Fitting a nanobody to a helical site that is part hydrophobic, part charged

A helical surface that mixes leucines and isoleucine with aspartate and glutamate poses two problems at once: a binder has to cover the nonpolar side chains without stranding the charged ones away from water. The target here was an MIT domain-containing protein from Rotaria sp. Silwood2. All structures and outcomes below came from computer modelling, and no binding was measured.

Target sequence: MNSTEKAVEKLTGKIRHDLAMLYRQEAEHALNEQDDRITAKRLFAKSAKCYELLANETREKVKQYETTQRP

Starting nanobody: EVQLVESGGGLVQAGGSLRLSCAASGFTVSRGLFYWYRQAPGKEREWVAAIGGEGSPYYADSVKGRFTISRDNSKNTVYLQMNSLKPEDTAVYYCNVLVYRRSSGFRYYWGQGTQVTVSS

Folding the sequences together gives this model.
């Protein structure tokens, strides 16, 4: 719980796509290289959560352009 | 064992340039999510730049257009090119990585830092 850890957590939204891909890549390594299905399931779930959050962020961009007027 | 070693810091005049290096060992840099942070005396450590596994760069607003983060997989090294340096860029610069280890899961690892001093 230091200021460095807080700064890293604030970045999560900015780099969420890269986090999603990192979680997925390591889940695939756990499954394919180690046959560790428990670890793979856990990491795939973290990746899926990142993709959910990305979808929400994309939806927010749609709302931003809805202020573009057509009288 | 994950290790990060920063180098390339030094004293430079305002408007000048420096390139920082972060040499990684114990893992392949393409499997890590890399960050540069800096910490000026008496201040909180602040994020500067990040580079993901696919090479997509991200920057803090204060350095955008002046700093470039990059990765050289053949040298297992991440770089920070710093141009148009200002006295407010004076800080210790730290390399940081998020990487998966079977023994500990995903963890952040830090280098010891390299000093950058920008004089007017």
């Amino acid at each position: 719980m230091n200021s460095t850890e807080k700064a890293v957590e604030k970045l999560t939204g900015k780099i969420r796509h890269d986090l999603a891909m990192l979680y997925r890549q390591e889940a695939e390594h756990a499954l394919n290289e180690q046959d560790d299905r428990i670890t793979a399931k856990r990491l795939f779930a973290k990746s899926a959560k990142c993709y959910e959050l990305l979808a929400n962020e994309t939806r927010e961009k749609v709302k931003q352009y809805e202020t573009t007027q057509r009288p | 064992e994950v290790q990060l070693v920063e180098s390339g810091g030094g004293l430079v005049q305002a408007g000048g340039s420096l390139r920082l290096s972060c040499a990684a060992s114990g893992f392949t840099v393409s499997r890590g999510l890399f960050y540069w942070y800096r910490q000026a005396p008496g201040k909180e450590r602040e994020w500067v730049a990040a580079i993901g596994g696919e090479g997509s760069p991200y920057y803090a607003d204060s350095v955008k257009g002046r700093f470039t983060i990059s990765r050289d997989n053949s040298k297992n090294t991440v770089y920070l090119q710093m141009n148009s340096l200002k006295p407010e860029d004076t800080a210790v610069y730290y390399c940081n990585v998020l990487v998966y280890r079977r023994s500990s899961g995903f963890r952040y690892y830090w280098g010891q830092g390299t000093q950058v001093t920008v004089s007017s």

Numbering runs sequentially along each chain, without an antibody numbering scheme. In the starting model, the nanobody's framework lay against target T4, V8, L11 and K14, CDR1 reached I15, L19, E26 and H29, CDR2 met I15 and D18, and CDR3 covered L22, Y23, E26 and L43. Every mutation was in the nanobody, and each variant was compared with the parent sequence, meaning the best design up to that point.

R31K/L98V/F106Y was predicted to bind more weakly. In the parent, CDR1's R31 formed a salt bridge with target E26 and a hydrogen bond with H29, while CDR3's L98 and F106 both rested on target L22. The variant could not be placed reliably, so its contacts were unknown and no single mutation could be blamed.

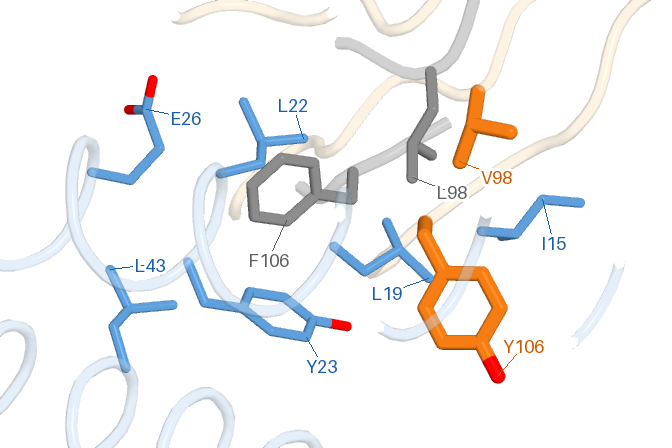
F106Y and L98V near target L19, L22, Y23, E26 and L43, with old side chains gray, new ones orange and target residues blue. Each close-up shows one of several predicted models, with close polar atoms joined by dashes; the text counts only contacts that most of the models share.

L33I/L98N/F106K was expected to be a weaker binder. CDR1's L33 had covered target I15 and L19, and the other two mutations put an amide and a charge beside target L22. That plausibly suited a nonpolar patch poorly, although the binding geometry was too uncertain to check.

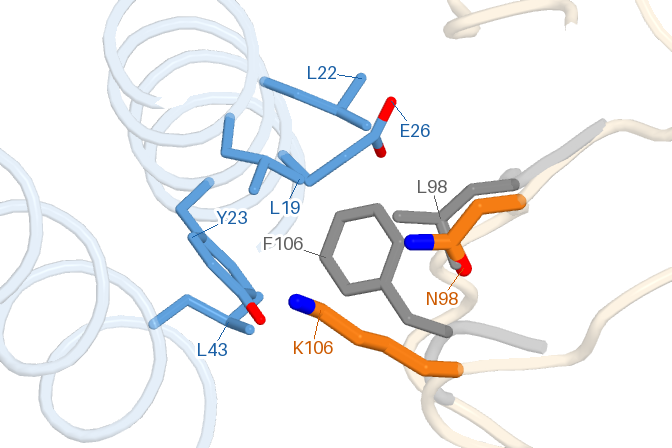
F106K and L98N near target L19, L22, Y23 and L43, with the variant overlaid on the parent's pose.

For R31D/Y58S/R102G, the prediction was weaker binding, with no dependable model of the complex. Aspartate at 31 would face the like charge of target E26. Serine removed the CDR2 ring that lay on target I15 and hydrogen-bonded to D18, and glycine removed the CDR3 side chain touching target Q34. Any of these could have mattered.

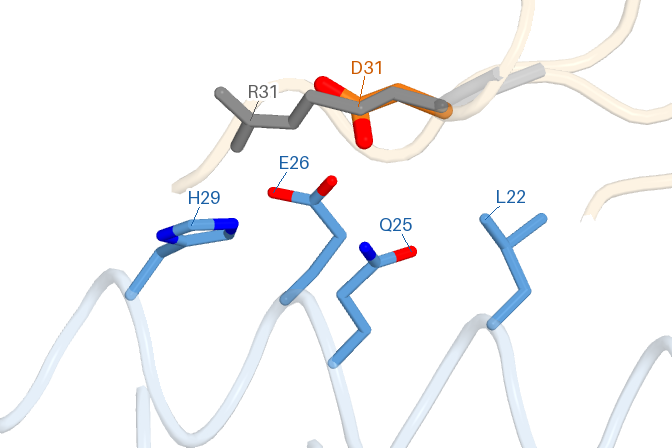
R31D near target Q25, E26 and H29, with the variant overlaid on the parent's pose.

L33K/Y58R/R102K was also predicted to bind more weakly, and its position on the target was unresolved. Positive charges at 33 and 58 might seem a match for target D18, but both original residues also covered target I15, and losing that nonpolar cover may have outweighed any attraction.

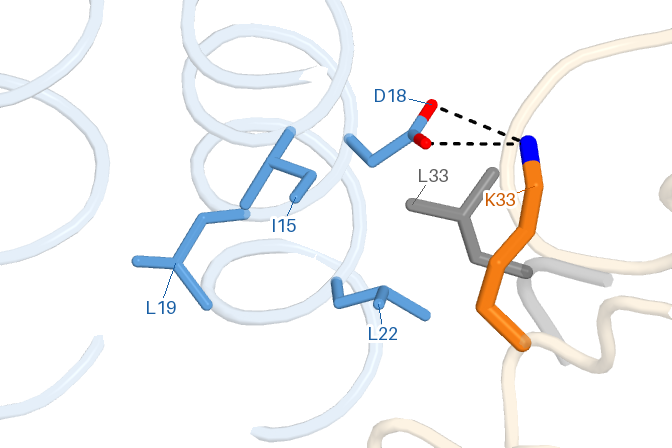
L33K near target I15, D18, L19 and L22.

R102L alone gave a weaker predicted binder. The arginine had lain against target Q34, close to the acidic loop residue D36. No reliable geometry emerged, but leucine would offer nothing to either polar group.

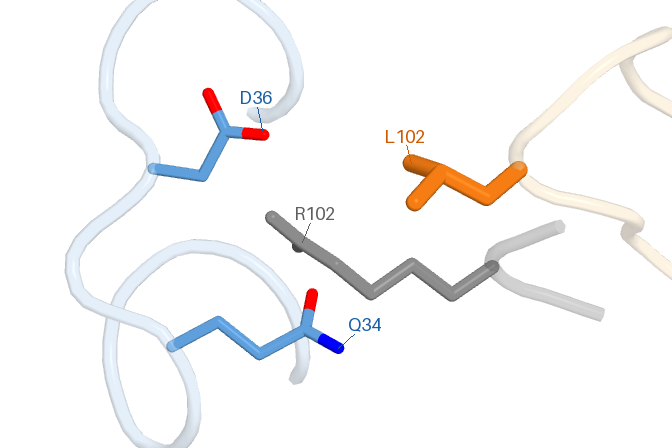
R102L near target Q34 and D36.

With Y100S, binding was expected to weaken. This CDR3 tyrosine had spanned target E26 and L43, and serine was probably too short to do so. The model left the variant's placement in doubt.

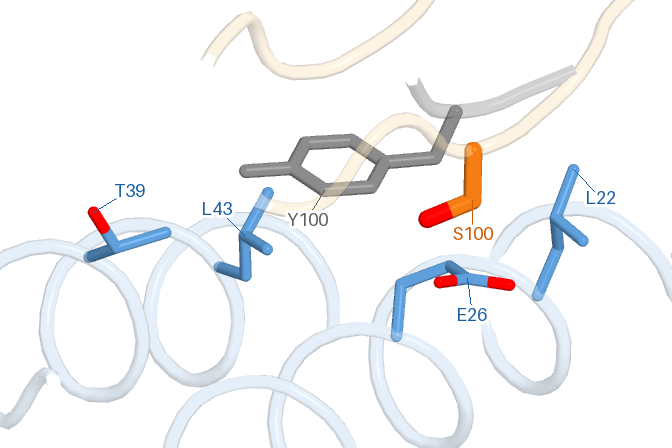
Y100S near target E26, T39 and L43, with the variant overlaid on the parent's pose.

R31H was predicted to bind more weakly, again without a trustworthy complex. Histidine is shorter than arginine and mostly neutral, so the likely cost was the salt bridge to target E26, perhaps along with the hydrogen bond to H29.

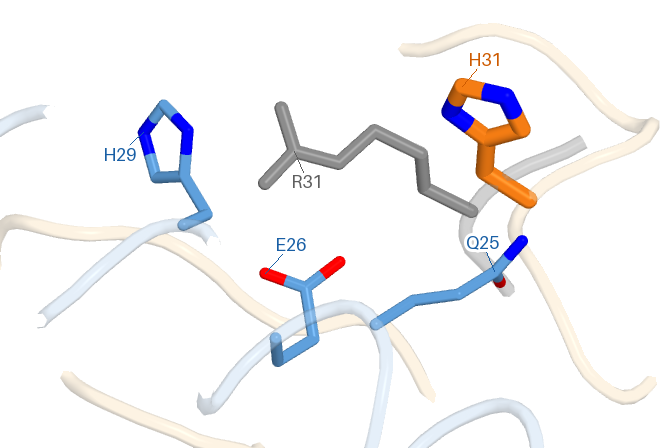
R31H near target Q25, E26 and H29.

Y100R was expected to be a weaker binder. Arginine could in principle pair with target E26, but no such arrangement was modelled with confidence. Together with the serine result, this suggested that the tyrosine's broad ring against target E26 and L43 counted for more than length or charge.

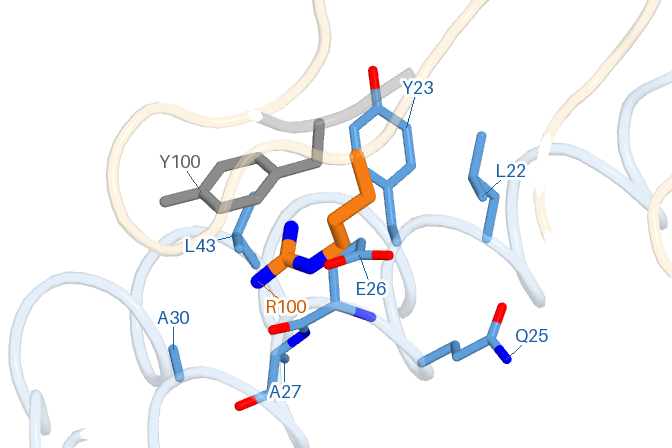
Y100R near target L22, E26 and L43, with the variant overlaid on the parent's pose.

G53P was predicted to bind more tightly. The CDR2 glycine had only grazed target D18, whereas proline settled against target L22. Added nonpolar contact, and possibly a stiffer loop, apparently outweighed the loss of contacts from nanobody Y37 and Y108 to target V8 and from W110 to T4. G53P entered the parent sequence.

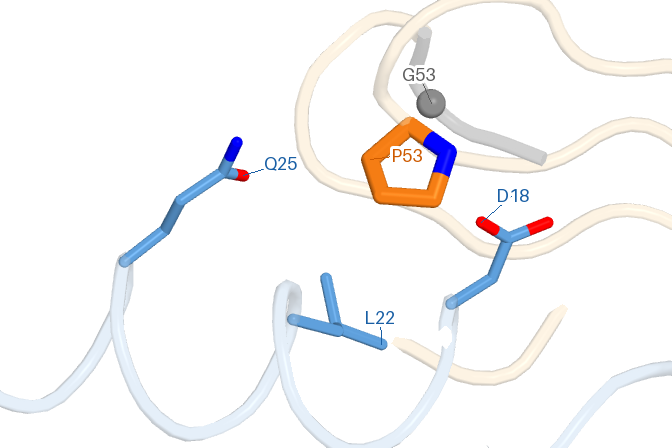
G53P near target D18, L22 and Q25.

On that background, F106L gave weaker predicted binding. Phenylalanine had reached target L22, Y23, E26 and L43, while leucine kept Y23 and otherwise met only L19. Nanobody R102 gained a hydrogen bond to target Q34, but this seemingly did not make up for the lost coverage.

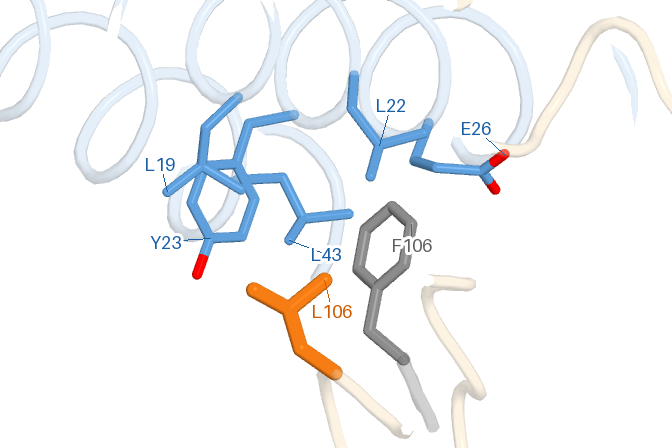
F106L near target L19, L22, Y23, E26 and L43.

Y35V was expected to be a much stronger binder. In the parent, this CDR1 tyrosine touched target I15, and valine touched L11 instead. Nearby, nanobody L33 gained contact with target D18, and Y37 with A7 and V8. The bulky ring may have been holding the surfaces apart, with a small nonpolar residue letting them close. Y35V joined G53P in the parent sequence.

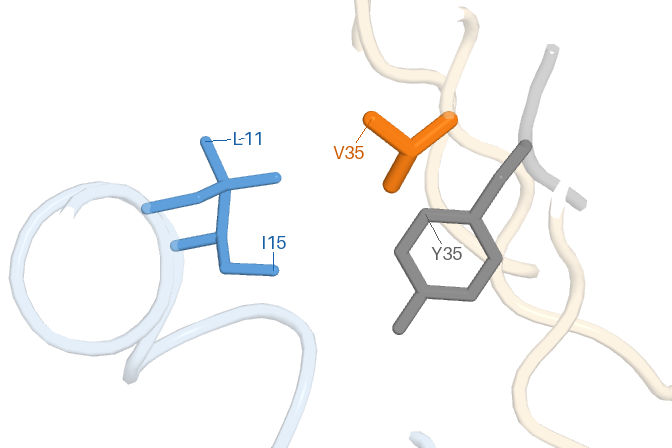
Y35V near target L11 and I15.

L33V/Y100K/Y108F was predicted to bind far more weakly, and could not be positioned with confidence. It shortened the residue covering target I15, D18 and L19, replaced the ring on E26 and L43 with a flexible cation, and removed the hydroxyl from the CDR3 tyrosine on target V8. The lysine echoed the earlier losses at 100, but its share could not be separated.

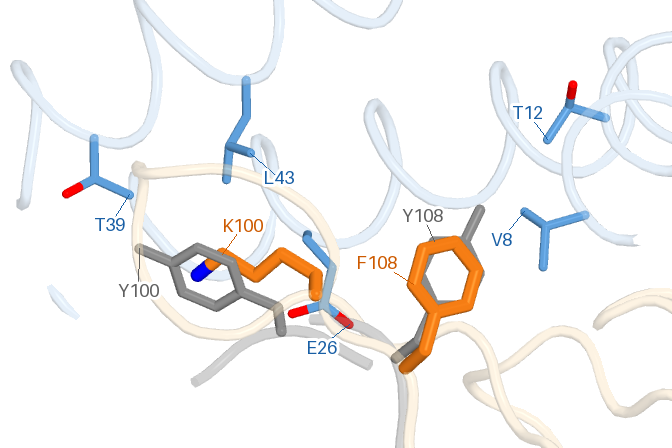
Y100K and Y108F near target V8, T12, E26, T39 and L43.

F106Y by itself gave a much weaker predicted binder. Tyrosine kept the phenylalanine's contacts with target L22, Y23, E26 and L43 and added a hydrogen bond to the L22 backbone, while distant nanobody E44 lost one to target S3. These contacts did not explain so large a drop. One possibility is that a hydroxyl was costly to bury there.

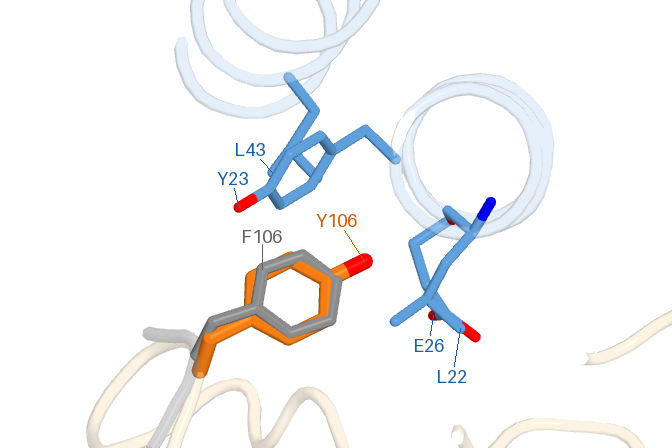
F106Y near target L22, Y23, E26 and L43.

F106R was expected to bind far more weakly as well, with no credible placement. Although target E26 was nearby, the phenylalanine had also lain among L22, Y23 and L43, probably a poor environment for a charged group.

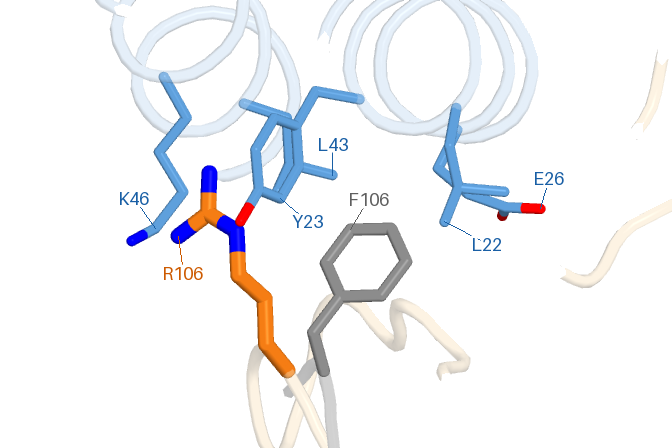
F106R near target L22, Y23, E26, L43 and K46, with the variant overlaid on the parent's pose.

For Y58P/Y100W/R102I, the model predicted weaker binding. Tryptophan kept target E26 and L43 and added T39. However, proline gave up the hydrogen bond to target D18 and only brushed I15, and isoleucine lost the hydrogen bond to Q34 and salt bridge to D36 that R102 made in this parent. Those losses may have outweighed gains elsewhere, including a salt bridge from nanobody E44 to target K6. Tryptophan's own effect remained unknown.

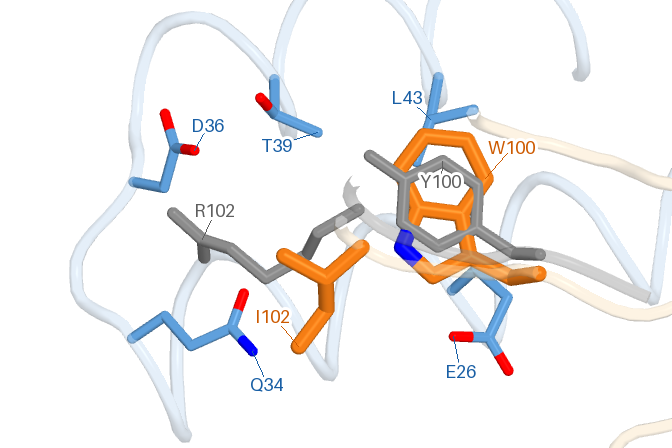
Y100W and R102I near target E26, Q34, D36, T39 and L43.

S30K left predicted binding essentially unchanged and was not kept. Serine and lysine at this CDR1 position both only skimmed target Q25. Nanobody R102 lost its hydrogen bond to target Q34, suggesting that this bond contributed little.

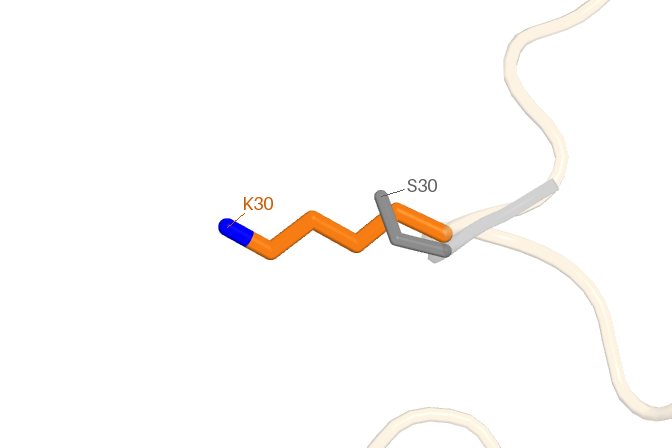
S30K, with no target residue close enough to be drawn.

G52A/Y58H/F106M was predicted to bind more tightly. In CDR2, alanine made contact with target D18, which glycine had scarcely reached, and histidine preserved both the contact with I15 and the hydrogen bond to D18. Methionine kept target L22, Y23 and E26 but not L43, and nanobody R102 lost its hydrogen bond to Q34. A closer fit around D18 could explain the gain, though no mutation was tested alone. All three were kept.

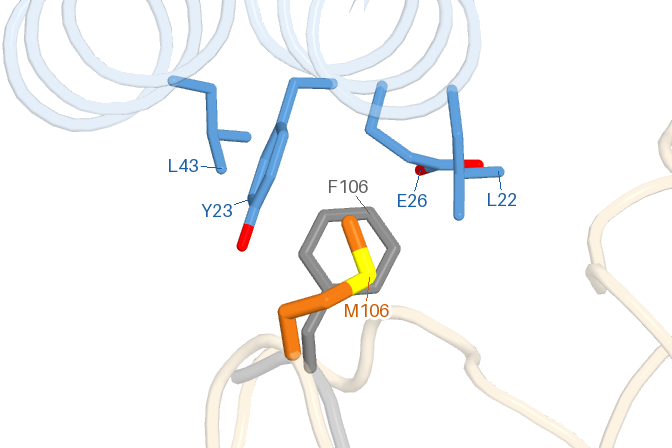
F106M near target L22, Y23, E26 and L43.

The best design overall was therefore Y35V/G52A/G53P/Y58H/F106M. It was expected to be a much stronger binder than the starting nanobody, and its interface was modelled with confidence.

Final sequence: EVQLVESGGGLVQAGGSLRLSCAASGFTVSRGLFVWYRQAPGKEREWVAAIAPEGSPHYADSVKGRFTISRDNSKNTVYLQMNSLKPEDTAVYYCNVLVYRRSSGMRYYWGQGTQVTVSS

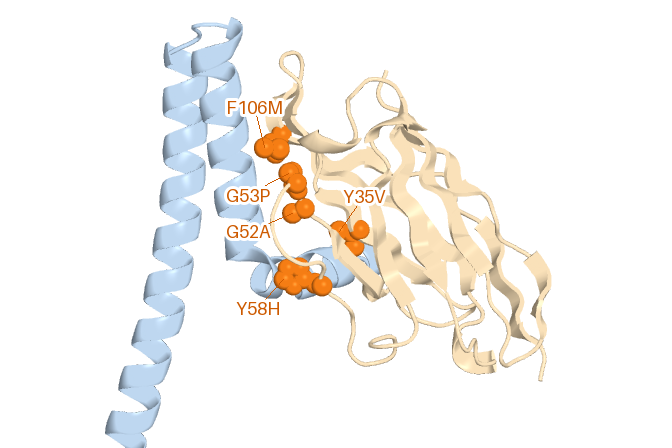
The whole final complex, with the target pale blue, the nanobody pale orange and the side chains that differ from the start as orange spheres.

For this target, the predictions favored close nonpolar cover along the helix from V8 through L11 and I15 to L22. On the nanobody, that meant a small valine at 35, the largest gain, and proline at 53, with the leucines at 33 and 98 retained, although those two were never changed alone. Position 106 appeared to need a nonpolar side chain able to reach target L22, Y23 and E26, as phenylalanine and methionine did. Position 100 did best with its aromatic ring across target E26 and L43.

At the polar edges, the predictions favored arginine at 31 for target E26 and H29, arginine at 102 beside target Q34, and a hydrogen-bonding ring at 58 for target D18, with alanine at 52 alongside. They argued against a bulky ring at 35, leucine or tyrosine at 106, a small polar residue at 100, and swapping the rings at 100 or 106 for positive charges just because target E26 is close.